# Reshaping a nanobody against an HxlR family regulator

An arginine projects from a β-strand of the target, a bacterial HxlR family transcriptional regulator, at a site that also takes in helical residues and a proline-rich loop.

Target sequence: MIPGHIRVTTDCRTVTEILSRIGDKWSVQTVVQLGSGPKRFNELRRQIDGISQRMLTLTLRGLERDGLVNRTVFPTVPPRVEYRLTDLGCSLLKTVRGLAEWAIENRPEIVAARQRFDGTASNGHTGDERRSASL

Starting nanobody (VHH) sequence: QVQLQESGGGLVQAGGSLRLSCAASGTTFSDYNFGWYRQAPGKERELVAGIYSPGQIYYADSVKSRFTISRDNAKNTVYLQMNSLKPEDTAVYYCAAFPDYEEGRLYWGQGTQVTVSS

That arginine is target R71, with residues numbered sequentially along each chain rather than by an antibody scheme. In the starting complex, the binder's CDR2 loop lay along the R71 strand, while CDR3 reached across to the helices. Nothing was measured in a laboratory: every structure and outcome was computed. Each mutant was made from the best design so far and compared with it.

## Mutant 1: P54I/Y58F/F98R/E103D

Binder P54 grazed target E64 and R71, while Y58 and F98 rested on target P75 and P79, respectively. Binder E103 formed a salt bridge with target R40 and lay against F41 and N42.

The mutant was predicted to bind far worse and was discarded. It could not be placed reliably on the target, and no single substitution could be blamed.

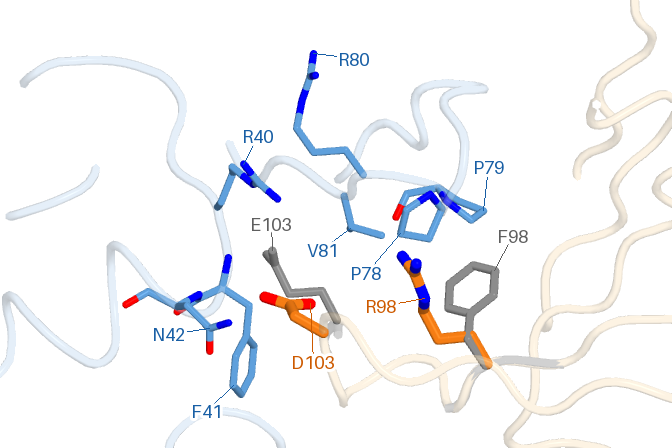
E103D and F98R are overlaid on the earlier pose, with old side chains gray, new ones orange and target residues, including R40 and P79, blue. The close-ups each come from a single predicted structure, whose polar contacts are dashed; the text follows the consensus of the predictions, so the two can differ.

## Mutant 2: S53W

In CDR2, S53 made a backbone hydrogen bond to target R71. Tryptophan gave a poorer predicted binder, so the starting design stayed. No dependable pose emerged, but a bulky indole may be hard to fit beside the strand.

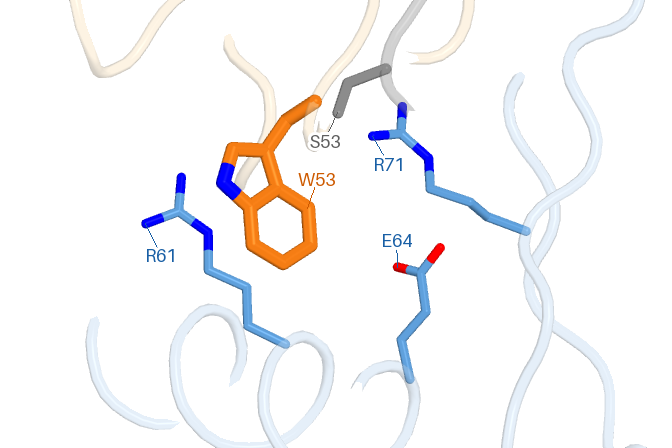
S53W is shown with target R61, E64 and R71.

## Mutant 3: Q56D/Y101W/E102D/R105T

Binder Q56 hydrogen-bonded to the backbone of target V73. In CDR3, Y101 nestled among target T57, L60, R61, E64, R71 and Y83, hydrogen-bonding to E64 and Y83. Binder E102 touched target F41 and bonded to Q53 and T57, whereas binder R105 had no lasting partner.

The predicted effect was positive, and all four substitutions were carried forward. W101 occupied a different patch from the tyrosine, lying against target F41 and Q53 with a backbone hydrogen bond to N42. D56 only brushed target R71, D102 and T105 made no steady contact, and binder E103 shifted its packing from target R40 to P79 and R80. Aromatic packing on F41 may have helped, although Y101W was not tested alone.

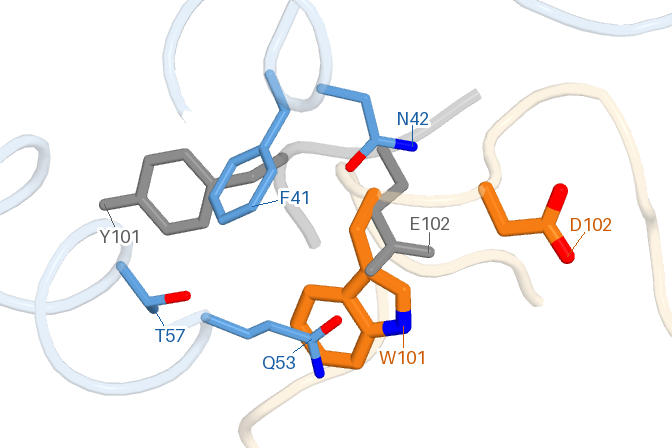
Y101W and E102D appear with target F41, N42, Q53 and T57, with the old binder overlaid on the new pose.

## Mutant 4: N33S

N33 in CDR1 hydrogen-bonded to target R71. With serine, predicted binding was about the same, and asparagine was retained. Serine preserved the bond, suggesting that either small polar side chain can serve, although binder E103 lost contact with target P79, R80 and V81.

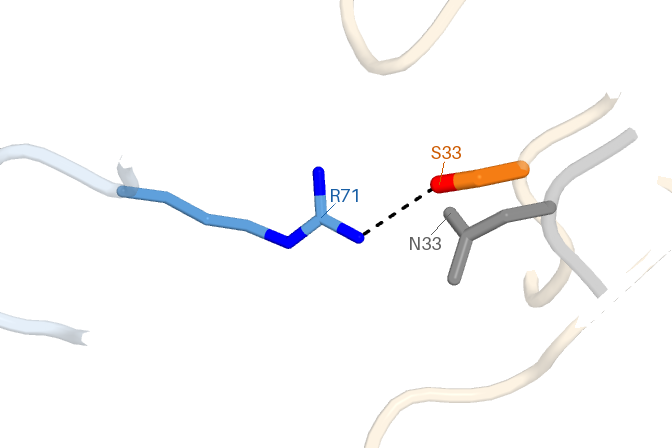
N33S is shown beside target R71.

## Mutant 5: D100E

D100 in CDR3 formed a salt bridge with target R71, hydrogen-bonded to Y83 and packed against F41. The glutamate mutant was far less likely to bind, by the model, and was dropped. It had no reliable pose. Because glutamate keeps the charge, its extra methylene probably put the carboxylate out of register with its partners.

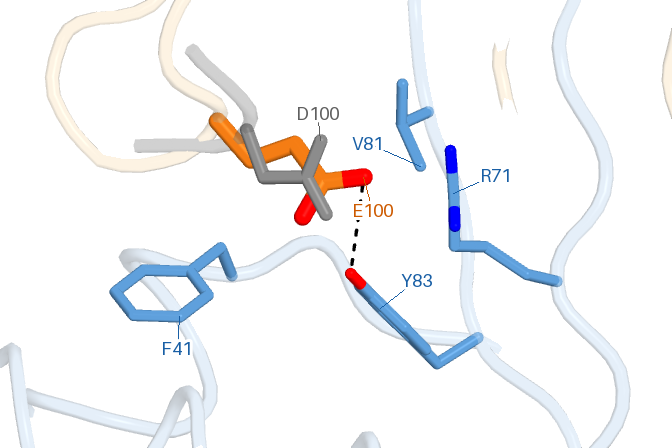
D100E is shown among target F41, R71, V81 and Y83.

## Mutant 6: P54W

P54 in CDR2 had no persistent contact with the target. Tryptophan made a much poorer predicted binder, with no trustworthy pose, and proline stayed. Lost contacts do not explain this result. Proline may have held the loop in shape, or the indole may have lacked room.

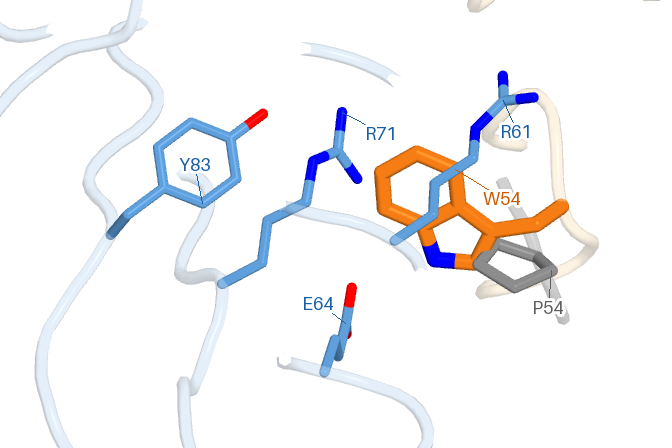
P54W appears with target R61, E64, R71 and Y83.

## Mutant 7: Y58S

The ring of Y58, in CDR2, lay against target P75. Serine left predicted binding essentially unchanged and was not adopted. The P75 contact disappeared, and binder E103 traded target P79, R80 and V81 for packing on R40. The contact between tyrosine and proline therefore seemed dispensable.

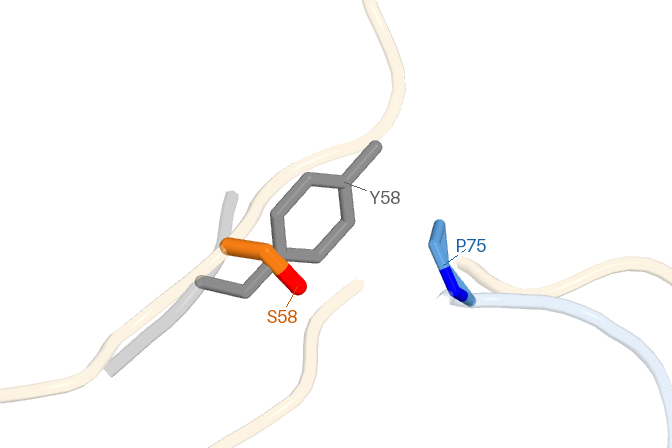
Y58S is shown with target P75.

## Mutant 8: D56Q

Binder D56 only skimmed target R71, and this substitution restored the original glutamine. The mutant was predicted to bind better and became the best design so far.

Q56 hydrogen-bonded to the backbone of target R71 and V73 and packed against T72 and V73. Glutamine probably suits an exposed strand edge because it reaches farther than aspartate and can donate as well as accept hydrogen bonds. The reversion also implied that the gain in mutant 3 had come from among its CDR3 substitutions.

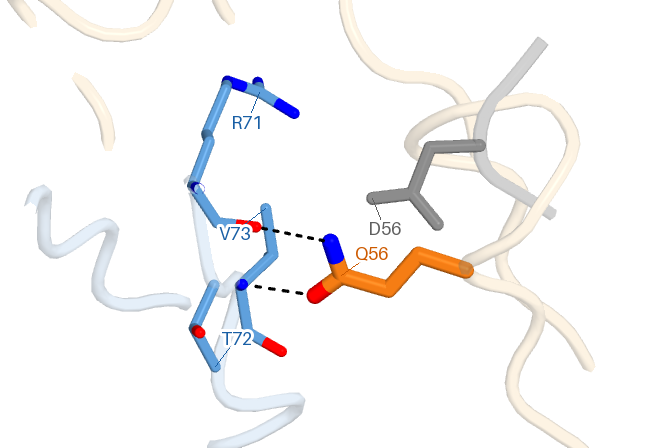
D56Q is shown alongside target R71, T72 and V73.

## Mutant 9: S30D/Y52F/Y58W/G104T

Binder S30 and G104 lightly touched target R61 and P78, respectively. Y52 packed against target V73 and made a backbone hydrogen bond to R71, while binder Y58 met target P75.

The predicted effect was strongly negative, and the set was rejected. F52 and W58 kept their packing partners, but position 52 lost its hydrogen bond, and D30 and T104 had no stable contacts. Binder Q56 also lost its hold on target T72 and V73, suggesting that the substitutions together loosened CDR2 from the strand.

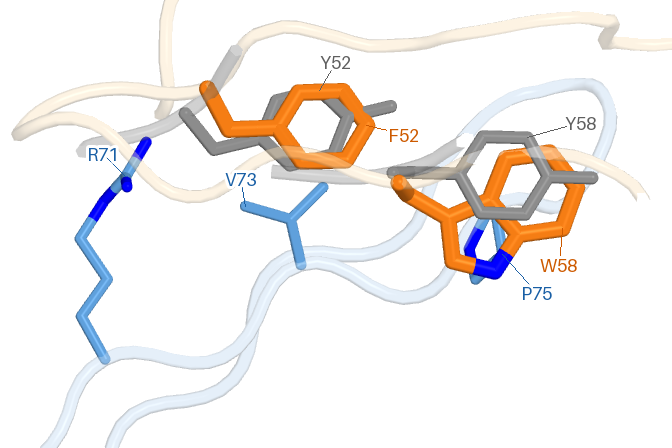
Y52F and Y58W appear with target R71, V73 and P75.

## Mutant 10: D100N

Binder D100 still paired with target R71 and Y83, and packed against F41 and V81. With asparagine, the design was predicted to bind far worse, so aspartate remained. No convincing pose was found. Asparagine is nearly the same size but neutral, so this result and D100E together suggest that both charge and length matter.

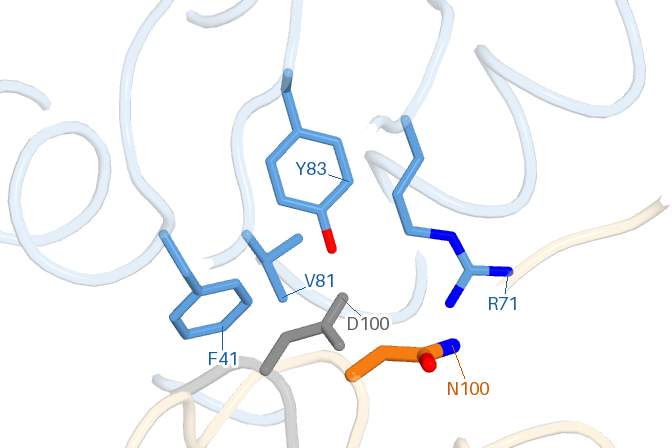
D100N is shown among target F41, R71, V81 and Y83.

## Mutant 11: Y58R

Binder Y58 rested on target P75. Arginine made the design less likely to bind, by the model, and was not kept. R58 still touched P75 and binder F98 gained target V81, but binder Q56 lost its packing on target T72 and V73, as did E103 on target P79. Since serine had been tolerated, the likely cost was a long, charged side chain disturbing its neighbours rather than the loss of the ring.

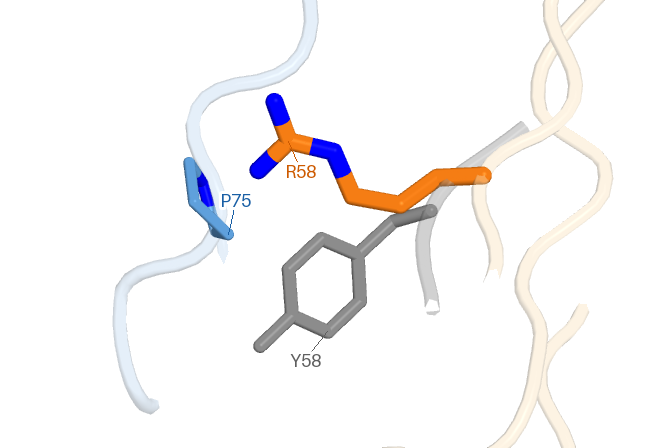
Y58R is shown beside target P75.

## Mutant 12: Y52L/Y58G/D100T/G104A

In CDR2, Y52 engaged target R71 and V73, and Y58 touched target P75. In CDR3, D100 held its salt bridge to target R71, and G104 grazed target P78.

This combination was a far poorer predicted binder and was set aside. It gave no dependable pose. Losing D100 could have been enough, judging from the single substitutions there, but the other changes may have contributed.

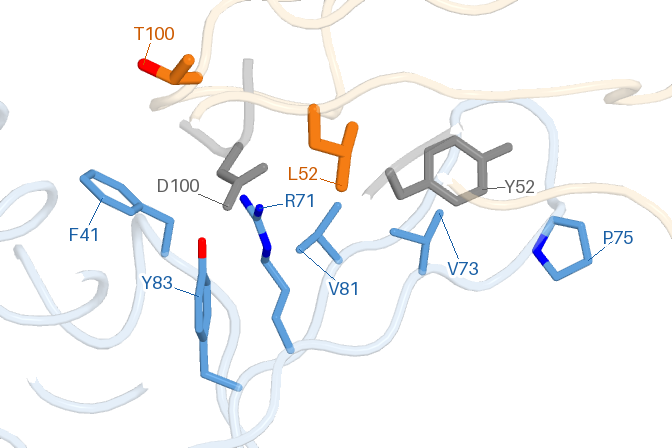
D100T and Y52L appear with target F41, R71, V73, P75, V81 and Y83.

## Mutant 13: N33L/G55R/Q56E/W101Y

Binder N33 hydrogen-bonded to target R71, and Q56 to the backbone of that strand. Binder G55 had no steady partner, while W101 contacted target F41, N42 and Q53.

Predicted binding fell sharply, and none of the substitutions was retained. No reliable pose was available to show why. Leucine's side chain cannot hydrogen-bond, glutamate lacks glutamine's donor group and tyrosine offers less ring surface than tryptophan, but these effects could not be separated.

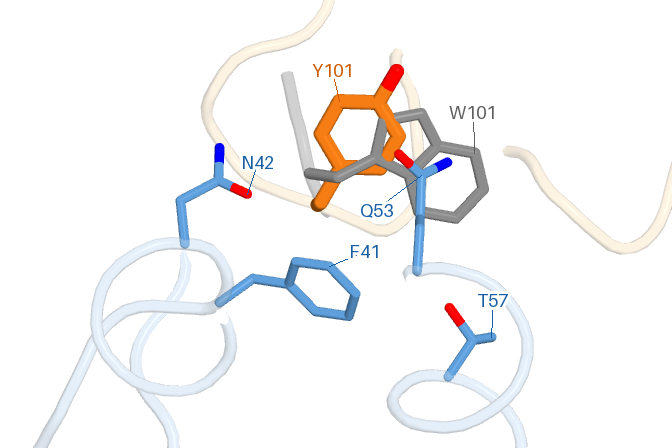
W101Y is shown with target F41, N42, Q53 and T57.

## Mutant 14: S30R/Y58I/W101L/G104E

Binder S30 and G104 made glancing contact with target R61 and P78, respectively. Y58 lay on target P75, and W101 on target F41 and Q53.

By the model, the mutant was much less likely to bind, and it was abandoned. Its placement was uncertain. Removing the indole is one plausible cause among the simultaneous changes.

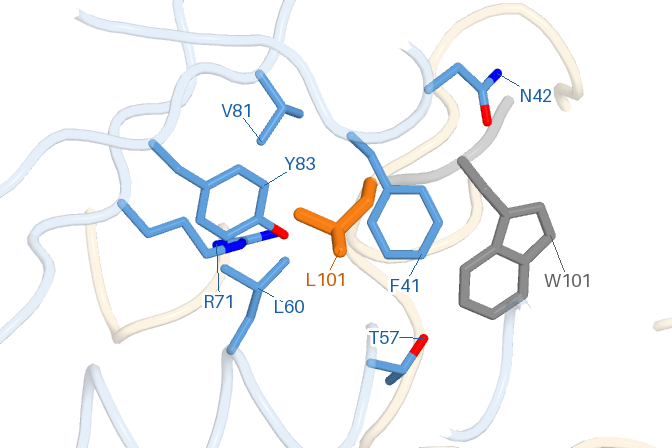
W101L is overlaid on the earlier pose near target residues including F41, N42, R71 and Y83.

## Mutant 15: S53G

By this stage, binder S53 had no steady contact with the target. Glycine gave a better predicted binder and was carried forward.

G53 only brushed target R71, and binder Q56 lost its packing on target V73, so the contacts do not account for the gain. Glycine's small size or backbone freedom may have eased the CDR2 turn, which would also fit the poorer prediction for S53W.

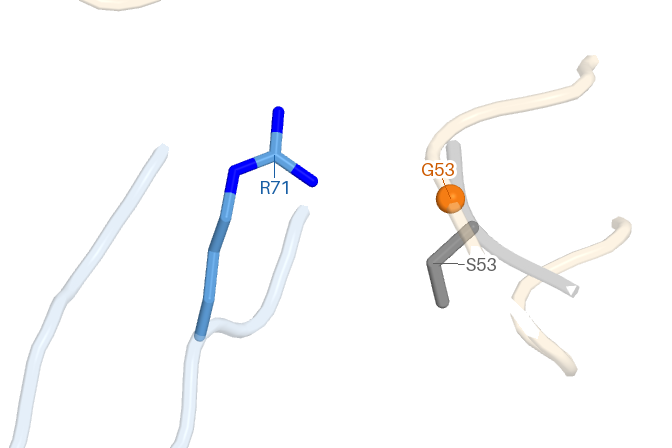
S53G is shown beside target R71.

## Mutant 16: Y52V/Q56W/Y58F/E103M

Binder Y52 and Q56 held the target strand at R71 and V73, with Y58 against target P75. Binder E103 formed a salt bridge with target R40 and packed against P79 and R80.

The mutant was predicted to bind much worse and was discarded. It had no credible pose. Losing the glutamine amide, the glutamate charge or the ring at position 52 could each have mattered.

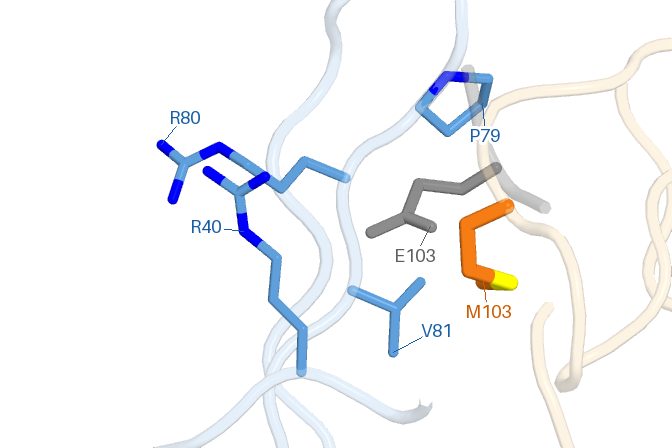
E103M appears with target R40, P79, R80 and V81.

## Mutant 17: F98W

F98 in CDR3 sat against the nonpolar side chains of target V73 and P79. Tryptophan had a large negative predicted effect, so phenylalanine stayed. The complex could not be modelled with confidence, but the space may fit a phenyl ring and be too tight for an indole.

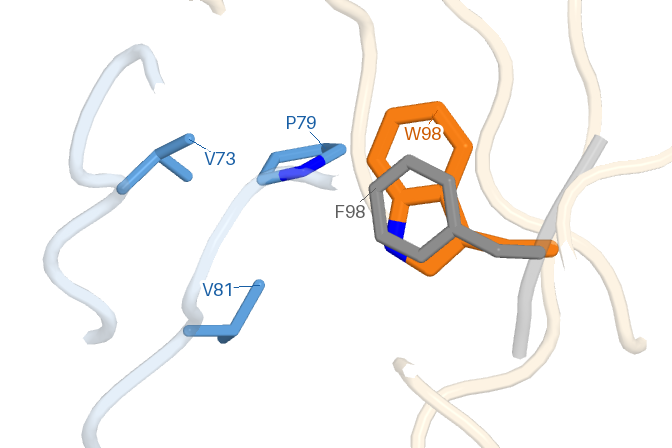
F98W is shown with target V73, P79 and V81.

## Mutant 18: W101N

Binder W101 packed against target F41 and Q53 and made a backbone hydrogen bond to N42. Asparagine produced a far poorer predicted binder and was rejected.

N101 kept only the F41 contact. Binder D100 lost its packing on target F41 and V81, as did E103 on target P79, and new contacts from binder Y37, F98 and L106 did not compensate. The broad indole probably both covered the helical patch and steadied the neighbouring loop residues.

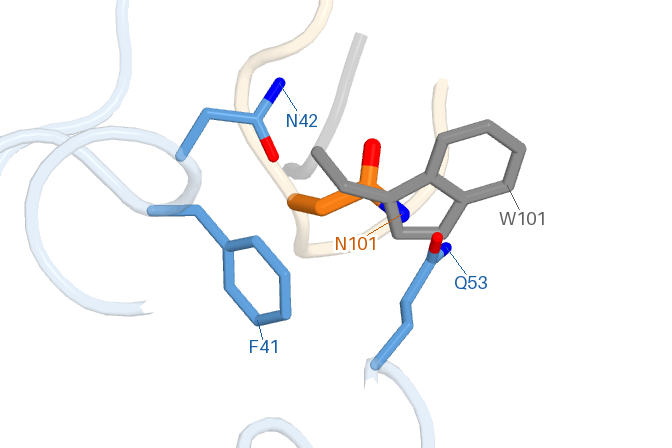
W101N is shown with target F41, N42 and Q53.

## The design carrying S53G/Y101W/E102D/R105T

Mutant 15 was the best design overall. It was predicted to bind far better than the starting nanobody, although confidence in its modelled interface was moderate.

Final sequence: QVQLQESGGGLVQAGGSLRLSCAASGTTFSDYNFGWYRQAPGKERELVAGIYGPGQIYYADSVKSRFTISRDNAKNTVYLQMNSLKPEDTAVYYCAAFPDWDEGTLYWGQGTQVTVSS

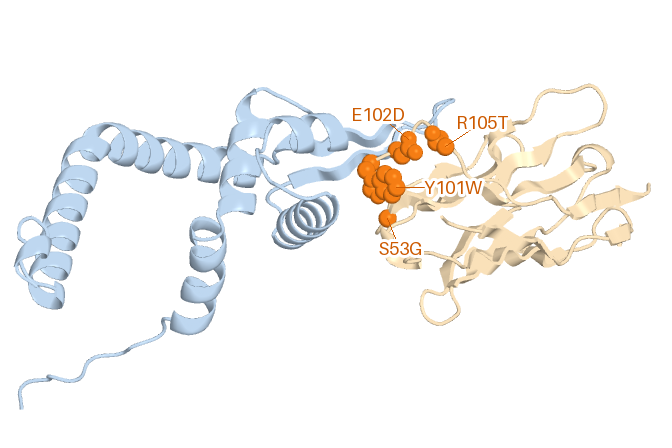
The whole final complex shows the target in pale blue, the binder in pale orange and the side chains that differ from the start as orange spheres.

## What this target wants from a binder

The predictions favor a binder organised around target R71. Aspartate at binder position 100 supplies the charge and reach to pair with R71 and Y83. A small polar residue at 33 also bonds to R71, while binder Y52 and Q56 hold the strand, with glutamine preferred to aspartate at 56.

On either side, the predictions favor aromatic rings of particular sizes: tryptophan at 101 against target F41 and Q53, and phenylalanine at 98 against target V73 and P79. Binder D31 and E103 add modelled salt bridges to target R61 and R40, respectively, though neither position was tested alone. The CDR2 turn fared best with glycine at 53 and proline at 54, and position 58 tolerated serine as well as tyrosine.

The predictions argue against tryptophan at 53, 54 or 98, arginine at 58, a small polar replacement for W101, and lengthening or neutralising D100.